# Fitting a helical minibinder to a Desulfosarcina response regulator domain

This site on a response regulatory domain-containing protein from Desulfosarcina poses a mixed chemical problem. Hydrophobic side chains lie among charged groups and exposed loop backbone, so a binder has to cover the greasy parts while leaving the polar ones with partners or access to water.

Target sequence: MTKPYHLLIADKNPHIRNFLKREFTASGYIVHLAETGKELLNITYGPTPLDLLIIDPDFPDADESYLTKKLQNRMPQLPVVLHTLNTELDTGFPPLRVAQLIEKDGSSVENLKQAVAKMLAALVP

Starting minibinder, 94 residues: SRPEIAEEAKERLVEAARALFESPAAAERVQDLMQRILEAATVEELERYADELRRVIAEEIERRGLGPDDRRARRALRYYGYFALVLRIGRAND

This is the structural model for those sequences.
């Protein structure tokens, strides 16, 4: 009946990326990964269908305002969940529709799963 | 030999502890607990030291009468949370 949702997980840390990929794959999502800001933009502007982005915007190769502008210009815009260490960082992301911010902690994967499910359910009429 | 994420998480928490605790000795105690957690041989040992670490941070916040909006308390709890994420990732790789 249902096509699985496609998630993009963008985080510079390979341990966090791989952990989240395993967790969300087990929950029934198709997971794509980005290691850098450049790769994130290549994928989001490429042909891969995507339904939601989980991002830690702290990339050494791109600043948050640049990433925000590029993501904002994508048609259609992706729903975004921030998964971050520093909630003070997020002043650059308010223009995105998306803004669920989840701090990285021992239970953040459960909070991410709940946020993702809620946001995707809200897209269905 | 341990992943760099674990060492990064430790360093961030030590830095936050220095801002929270009144003395360098207290911050060193937090660092020692984190090192014992990283070296723990069993899940039981790891959980015991992690629980003690959380308790040490919470007791200092209470002893100093710090509210939920205090920058030092928030940073310490945030980096404890990050350290807990790193521990969870380490367990998942086992």
């Amino acid at each position: 009946m249902t096509k699985p949702y496609h998630l993009l997980i963008a985080d510079k840390n390979p341990h966090i990326r791989n952990f989240l990929k395993r967790e969300f794959t087990a929950s029934g999502y198709i997971v794509h990964l980005a290691e850098t800001g450049k790769e994130l933009l290549n994928i989001t502007y490429g042909p891969t269908p995507l339904d939601l982005l989980i991002i830690d915007p702290d990339f050494p190769d791109a600043d948050e305002s640049y990433l925000t502008k590029k993501l904002q210009n994508r048609m259609p815009q992706l729903p975004v969940v921030l998964h971050t260490l520093n909630t003070e960082l997020d002043t650059g992301f308010p223009p995105l529709r998306v803004a669920q911010l989840i701090e990285k902690d021992g239970s953040s994967v459960e909070n991410l799963k709940q946020a993702v499910a809620k946001m995707l359910a809200a897209l269905v009429p | 030999s341990r992943p760099e994420i674990a060492e990064e998480a430790k360093e961030r928490l030590v830095e936050a502890a220095r801002a929270l605790f009144e003395s360098p000795a207290a911050a060193e105690r937090v660092q020692d607990l984190m090192q014992r957690i990283l070296e723990a041989a069993t899940v039981e040992e790891l959980e015991r030291y992690a629980d003690e670490l959380r308790r040490v941070i919470a007791e200092e916040i209470e002893r100093r009468g710090l509210g939920p909006d205090d920058r030092r308390a928030r940073r310490a709890l945030r980096y404890y949370g990050y350290f807990a994420l790193v521990l969870r990732i380490g367990r998942a790789n086992d």

All structures and binding effects here are computed estimates, untested by experiment.

The starting binder docks mainly through helix 4. Its Tyr82 and Leu85 lie against the target's loops, while Ile89 and Ala92 meet the helical patch formed by target His15, Ile16 and Phe19. Arg78, Gly81 and Arg88 supply hydrogen bonds, and Ile5 reaches in from helix 1.

Residues belong to the binder unless marked as the target's, which matters because both chains have a Leu85. Each step edits the incumbent, the best design so far, and is judged against it.

## Step 1: isoleucine in place of Leu85

The binder's Leu85, on helix 4, rests against target Lys104 and Asp105. With isoleucine, the design ranks far worse and has no reliably predicted docking position. Both residues have the same size and similar hydrophobicity, so shape is the likely issue: isoleucine branches closer to the backbone and may fit this loop poorly.

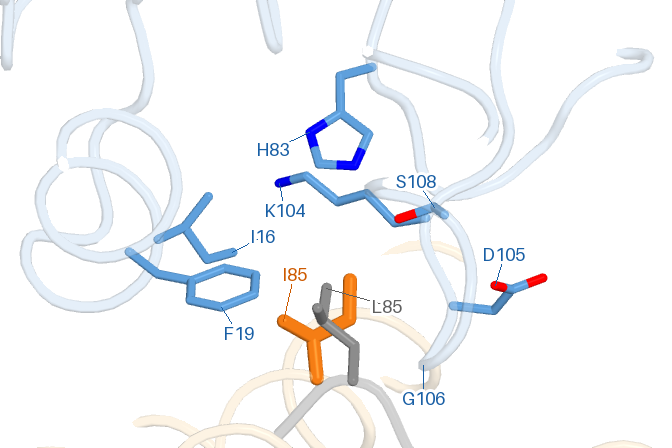
Isoleucine in place of binder Leu85, with the old side chain gray, the new one orange and target residues, including Ile16, Lys104 and Asp105, blue. Only one of the repeated predictions is pictured each time, with dashes for its possible hydrogen bonds; only those that persist from model to model count as bonds in the text.

## Step 2: proline in place of Ile5

Ile5, on helix 1, touches target His15 and Ile16. Computed binding goes down sharply. Proline keeps the contact with target His15 but loses target Ile16. Its ring probably lacks the reach, and its missing backbone NH may also disturb the helix.

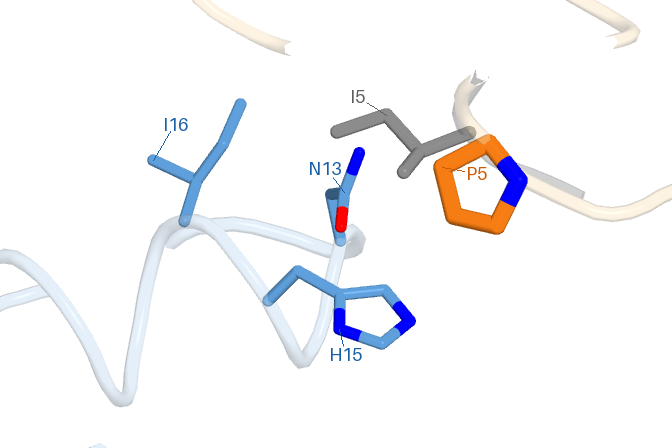
Proline in place of Ile5, near target Asn13, His15 and Ile16.

## Step 3: tyrosine in place of Arg78

Arg78, on helix 4, lies along target Leu85 and hydrogen bonds to its backbone. The tyrosine variant ranks far worse. Its placement on the target is uncertain, but a rigid, neutral ring plausibly cannot substitute for a flexible chain with a positive tip.

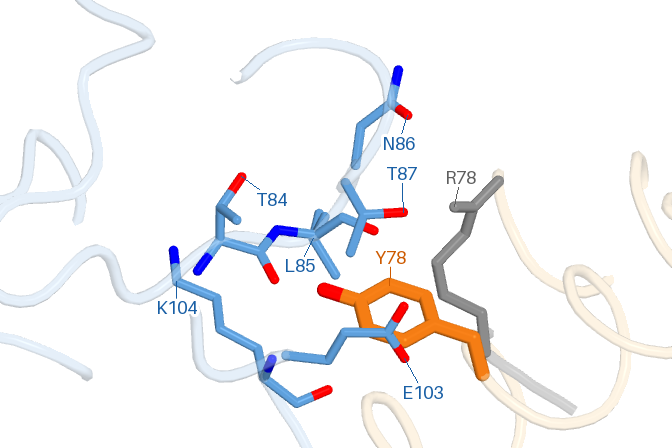
Tyrosine in place of Arg78, overlaid on the incumbent's pose near target Leu85, Thr87 and Glu103.

## Step 4: methionine in place of Tyr82

Tyr82, on helix 4, contacts target Leu85 and Lys104. Methionine sends computed binding down a long way, and no dependable binding arrangement emerges. The broad aromatic ring may span these two target loops in a way that a slender, flexible chain cannot.

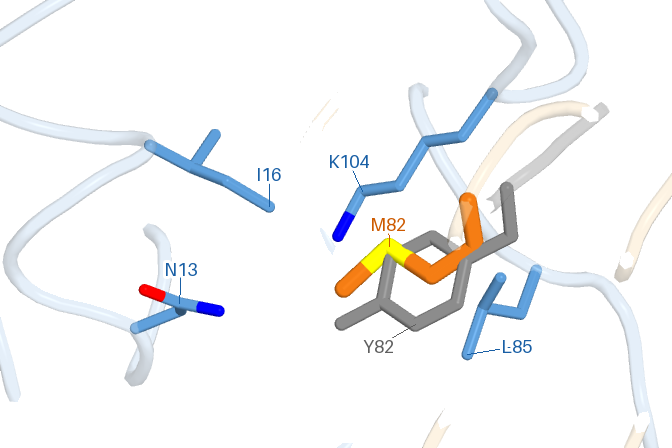
Methionine in place of Tyr82, with target Asn13, Ile16, Leu85 and Lys104.

## Step 5: phenylalanine in place of Val86

Val86 sits on helix 4 without any consistent target contact. This design ranks better and becomes the incumbent, so Phe86 is carried forward.

The new ring reaches target Asn13 and Ile16, and the neighboring binder Leu85 now touches target Ile16 too. Phenylalanine probably fills space that valine leaves open, extending the hydrophobic cover over this patch.

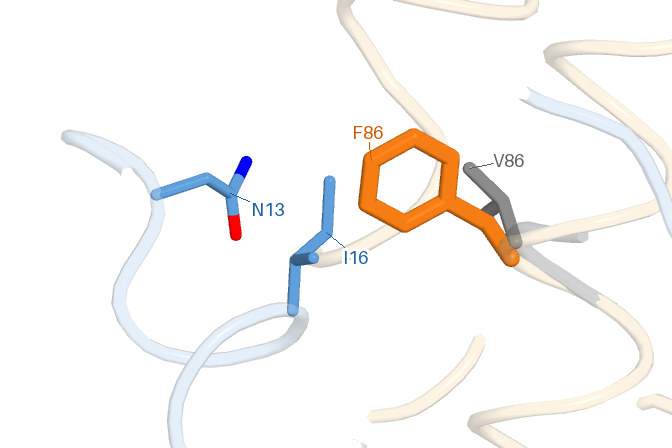
Phenylalanine in place of Val86, beside target Asn13 and Ile16.

## Step 6: methionine in place of Arg12

Arg12, on helix 1, only grazes target Leu85. The edit ranks far worse. Methionine makes no lasting target contact, and Phe86 loses its contact with target Ile16. That indirect loss suggests arginine helps position the binder or its helices, though the contacts do not show how.

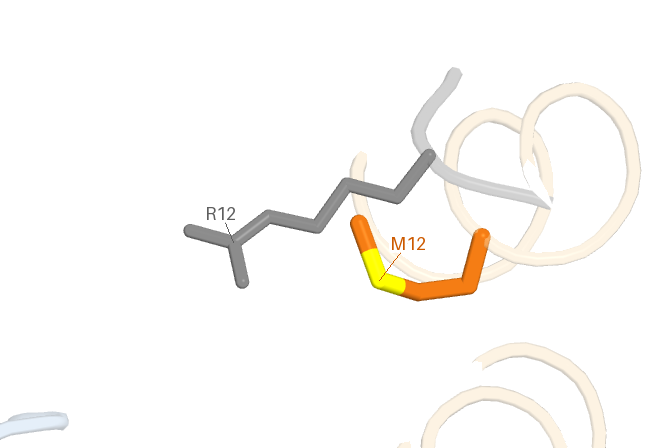
Methionine in place of Arg12, with the old binder overlaid on the new pose and no target residue near enough to draw.

## Step 7: aspartate in place of Leu85

The binder's Leu85 now nestles among target Ile16, Lys104 and Asp105. Computed binding goes down steeply with aspartate, leaving no trustworthy model of the complex. A short carboxylate probably sacrifices leucine's fit and is costly to bury. Target Lys104 offers an opposite charge, but target Asp105 could repel it.

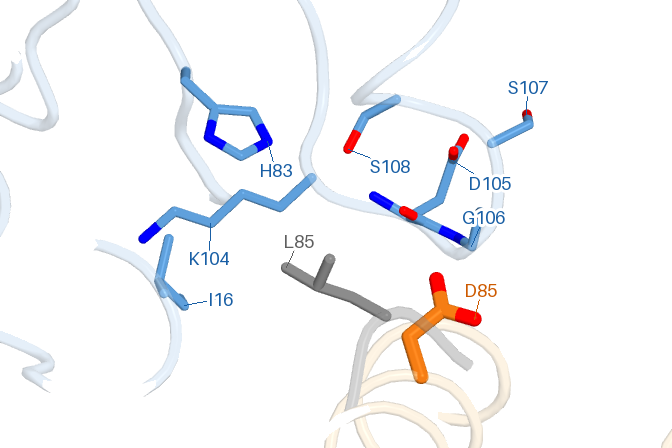
Aspartate in place of binder Leu85, overlaid on the incumbent's pose near target Ile16, Lys104 and Asp105.

## Step 8: arginine in place of Leu85

This edit puts a positive charge where leucine meets target Ile16, Lys104 and Asp105. It ranks far worse, and the docking position is unresolved. With isoleucine and both charges faring poorly, the spot appears to need leucine's particular shape as well as its nonpolar character.

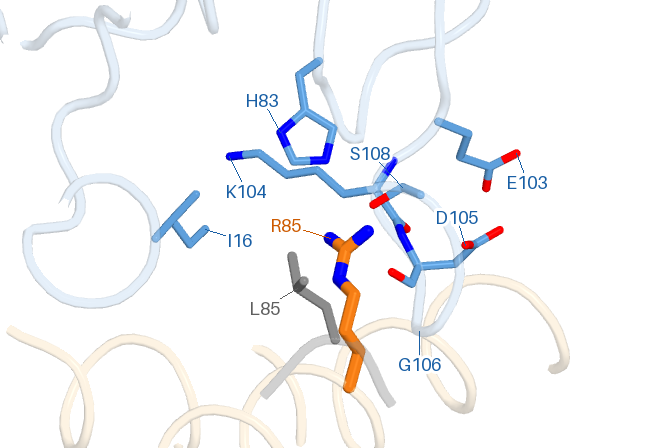
Arginine in place of binder Leu85, overlaid on the incumbent's pose near target Ile16, Glu103, Lys104 and Asp105.

## Step 9: lysine in place of Arg78

In the incumbent, Arg78 leans on target Leu85 and forms a salt bridge with target Glu88. Lysine ranks about the same, so arginine stays. The lysine still touches target Leu85 but lacks the salt bridge, suggesting that this particular pairing matters less than having a long, positive side chain.

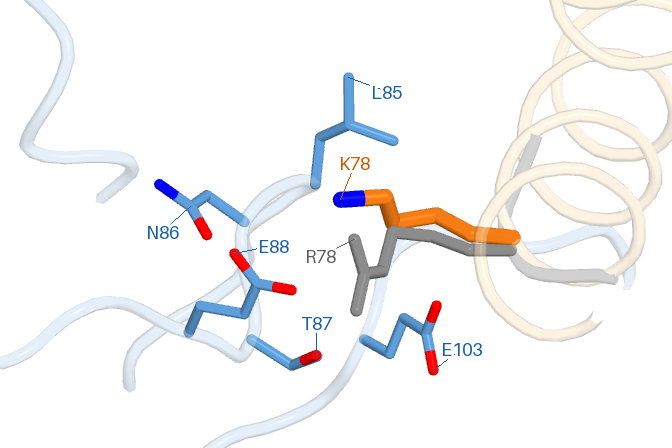
Lysine in place of Arg78, with target Leu85, Glu88 and Glu103.

## Step 10: glutamate in place of Asn93

Asn93, at the end of helix 4, hydrogen bonds to target Arg22. Computed binding is essentially unchanged, and the edit is not kept. Glutamate only brushes target His15 and Arg22. No salt bridge forms, perhaps because water competes well for charges at a helix end.

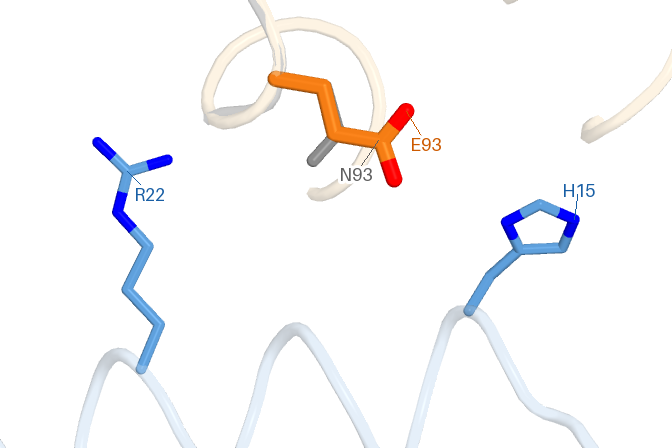
Glutamate in place of Asn93, near target His15 and Arg22.

## Step 11: leucine in place of Ala84

Ala84, on helix 4, makes only glancing contact with target Gly106. Computed binding goes up, and the new incumbent carries both Leu84 and Phe86.

Leucine touches target Gly106 just as lightly, so the contacts do not explain the gain. It might improve packing within the binder and steady helix 4.

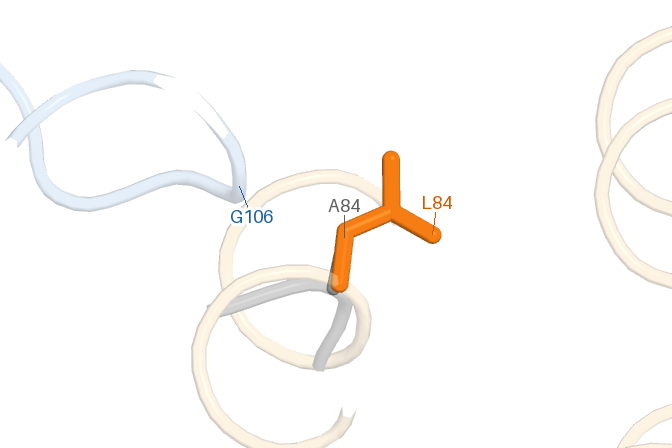
Leucine in place of Ala84, beside target Gly106.

## Step 12: arginine in place of Gln35

Gln35 lies on helix 2 and has no persistent contact with the target. The ranking hardly moves, and glutamine stays. Arginine does not engage the target either, so the added charge is probably too remote to matter.

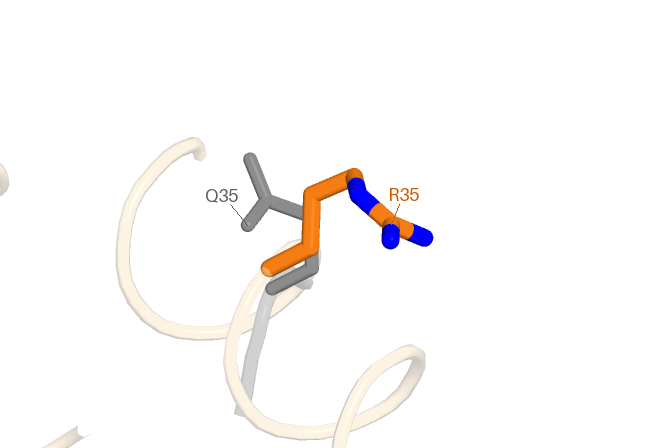
Arginine in place of Gln35, with no target residue close enough to show.

## Step 13: tryptophan in place of Arg12

In the current incumbent, Arg12 sits against target Leu85. Tryptophan ranks far worse. It keeps that contact, so touching target Leu85 is evidently not enough. Arginine's charge or flexible shape may be what is missing.

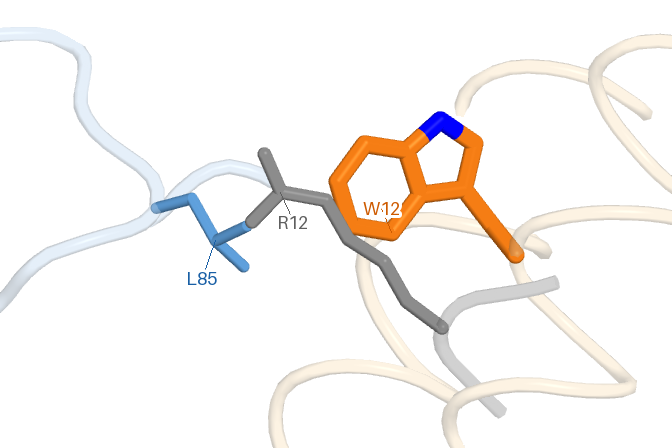
Tryptophan in place of Arg12, next to target Leu85.

## Step 14: tyrosine in place of Arg12

Here a smaller ring with a hydroxyl replaces the arginine lying against target Leu85. Computed binding goes down by a wide margin.

Tyrosine leaves target Leu85 and just skims target Asn13. Elsewhere, Tyr82 gains contact with target Ile16, and Phe86 with target His15. These additions may reflect a shift to a less favorable fit once arginine is gone.

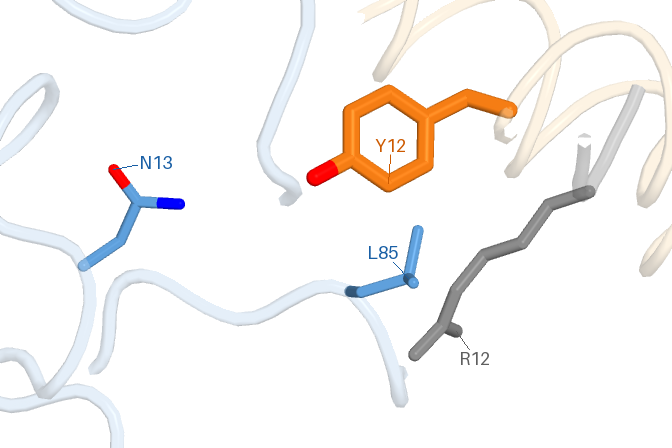
Tyrosine in place of Arg12, with target Asn13 and Leu85.

## Step 15: lysine in place of Arg78, with Leu84 present

Arg78 still lies along target Leu85, but now hydrogen bonds to target Thr87 and forms a salt bridge with target Glu103. The lysine version ranks roughly level with the incumbent and is not adopted.

Lysine rests on target Leu85 and hydrogen bonds to its backbone, while Arg12 loses contact with that residue. This region seems to offer a flexible cation several comparable arrangements.

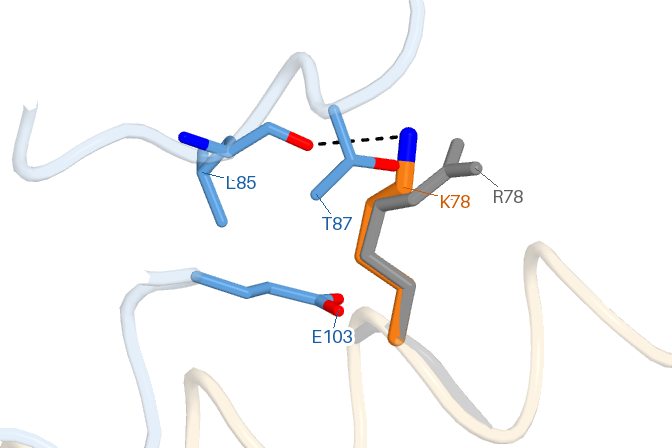
Lysine in place of Arg78, near target Leu85, Thr87 and Glu103.

## Step 16: tryptophan in place of Ala92

Ala92, late in helix 4, tucks against target Phe19. The variant ranks worse. Tryptophan holds no consistent target contact, probably because its large ring cannot fit where the methyl group does and turns away.

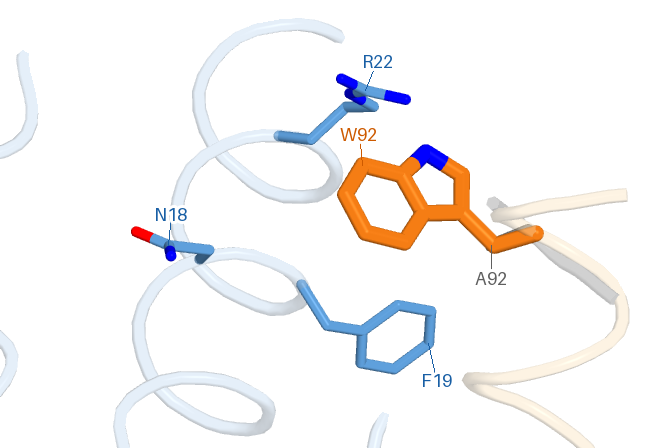
Tryptophan in place of Ala92, with target Asn18, Phe19 and Arg22.

## Step 17: phenylalanine in place of Ile89

Ile89, on helix 4, fits against target His15, Ile16 and Phe19. Phenylalanine takes computed binding down heavily, and the binder can no longer be placed with confidence. Isoleucine likely fills this space already, so a ring could crowd the surfaces apart.

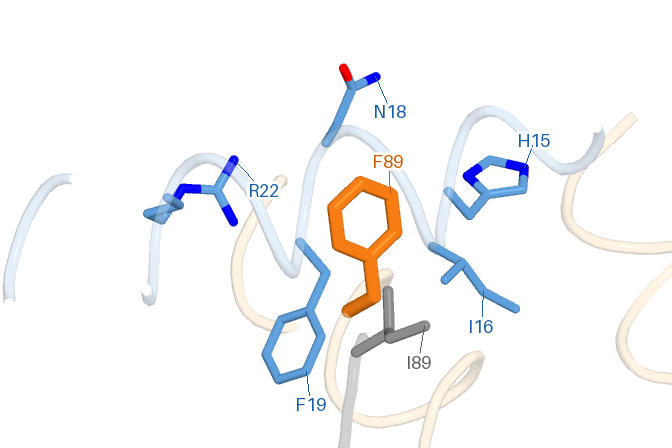
Phenylalanine in place of Ile89, near target His15, Ile16 and Phe19.

## Step 18: tyrosine in place of Arg78, with Leu84 and Phe86 present

The arginine being replaced now contacts target Leu85, Thr87 and Glu103. As in step 3, tyrosine ranks far worse and yields no reliable docking arrangement. Set beside the tolerance for lysine, this points to a need for positive charge, flexibility or both.

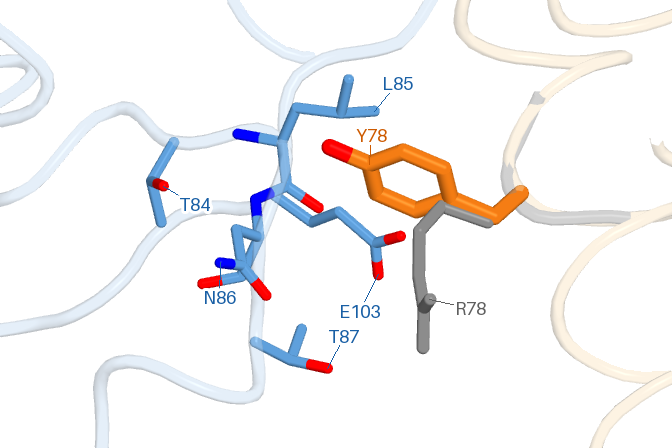
Tyrosine in place of Arg78, overlaid on the incumbent's pose near target Leu85, Thr87 and Glu103.

## The resulting design

The best design overall has phenylalanine in place of Val86 and leucine in place of Ala84. It ranks far better than the start, and its interface is predicted with confidence.

Final sequence: SRPEIAEEAKERLVEAARALFESPAAAERVQDLMQRILEAATVEELERYADELRRVIAEEIERRGLGPDDRRARRALRYYGYFLLFLRIGRAND

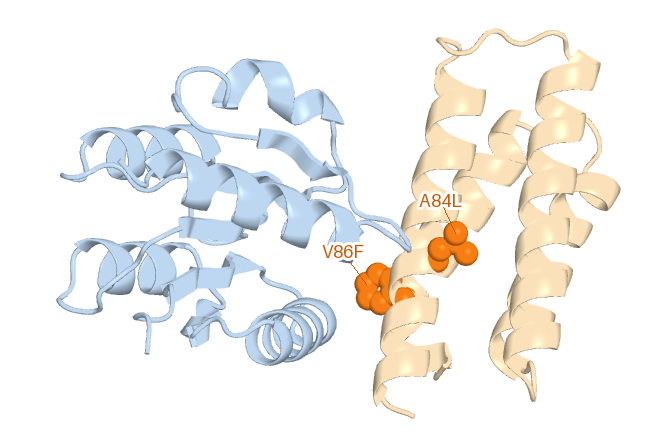
The whole final complex, with the target pale blue, the binder pale orange and the changed side chains, Leu84 and Phe86, as orange spheres.

## What this target wants from a binder

The predictions favor a closely fitted hydrophobic face on helix 4. Tyr82 spans target Leu85 and Lys104, the binder's Leu85 meets target Ile16, Lys104 and Asp105, and Ile89 covers target His15, Ile16 and Phe19. Extra bulk is favored at position 86, where phenylalanine reaches target Asn13 and Ile16, and at 84, where leucine's benefit is unexplained. Position 92 does better with small alanine against target Phe19.

Around that face, the models favor arginine or lysine at 78, isoleucine at 5 and arginine at 12. Tyr79 also touches target Leu85, Gly81 and Arg88 hydrogen bond to the backbone of target Gly106, and Arg88 pairs with target Glu110, although no edit tests these positions.

To preserve predicted binding, avoid charge or altered branching at binder position 85, proline at 5, methionine at 12 or 82, and aromatic rings at 12, 78, 89 or 92.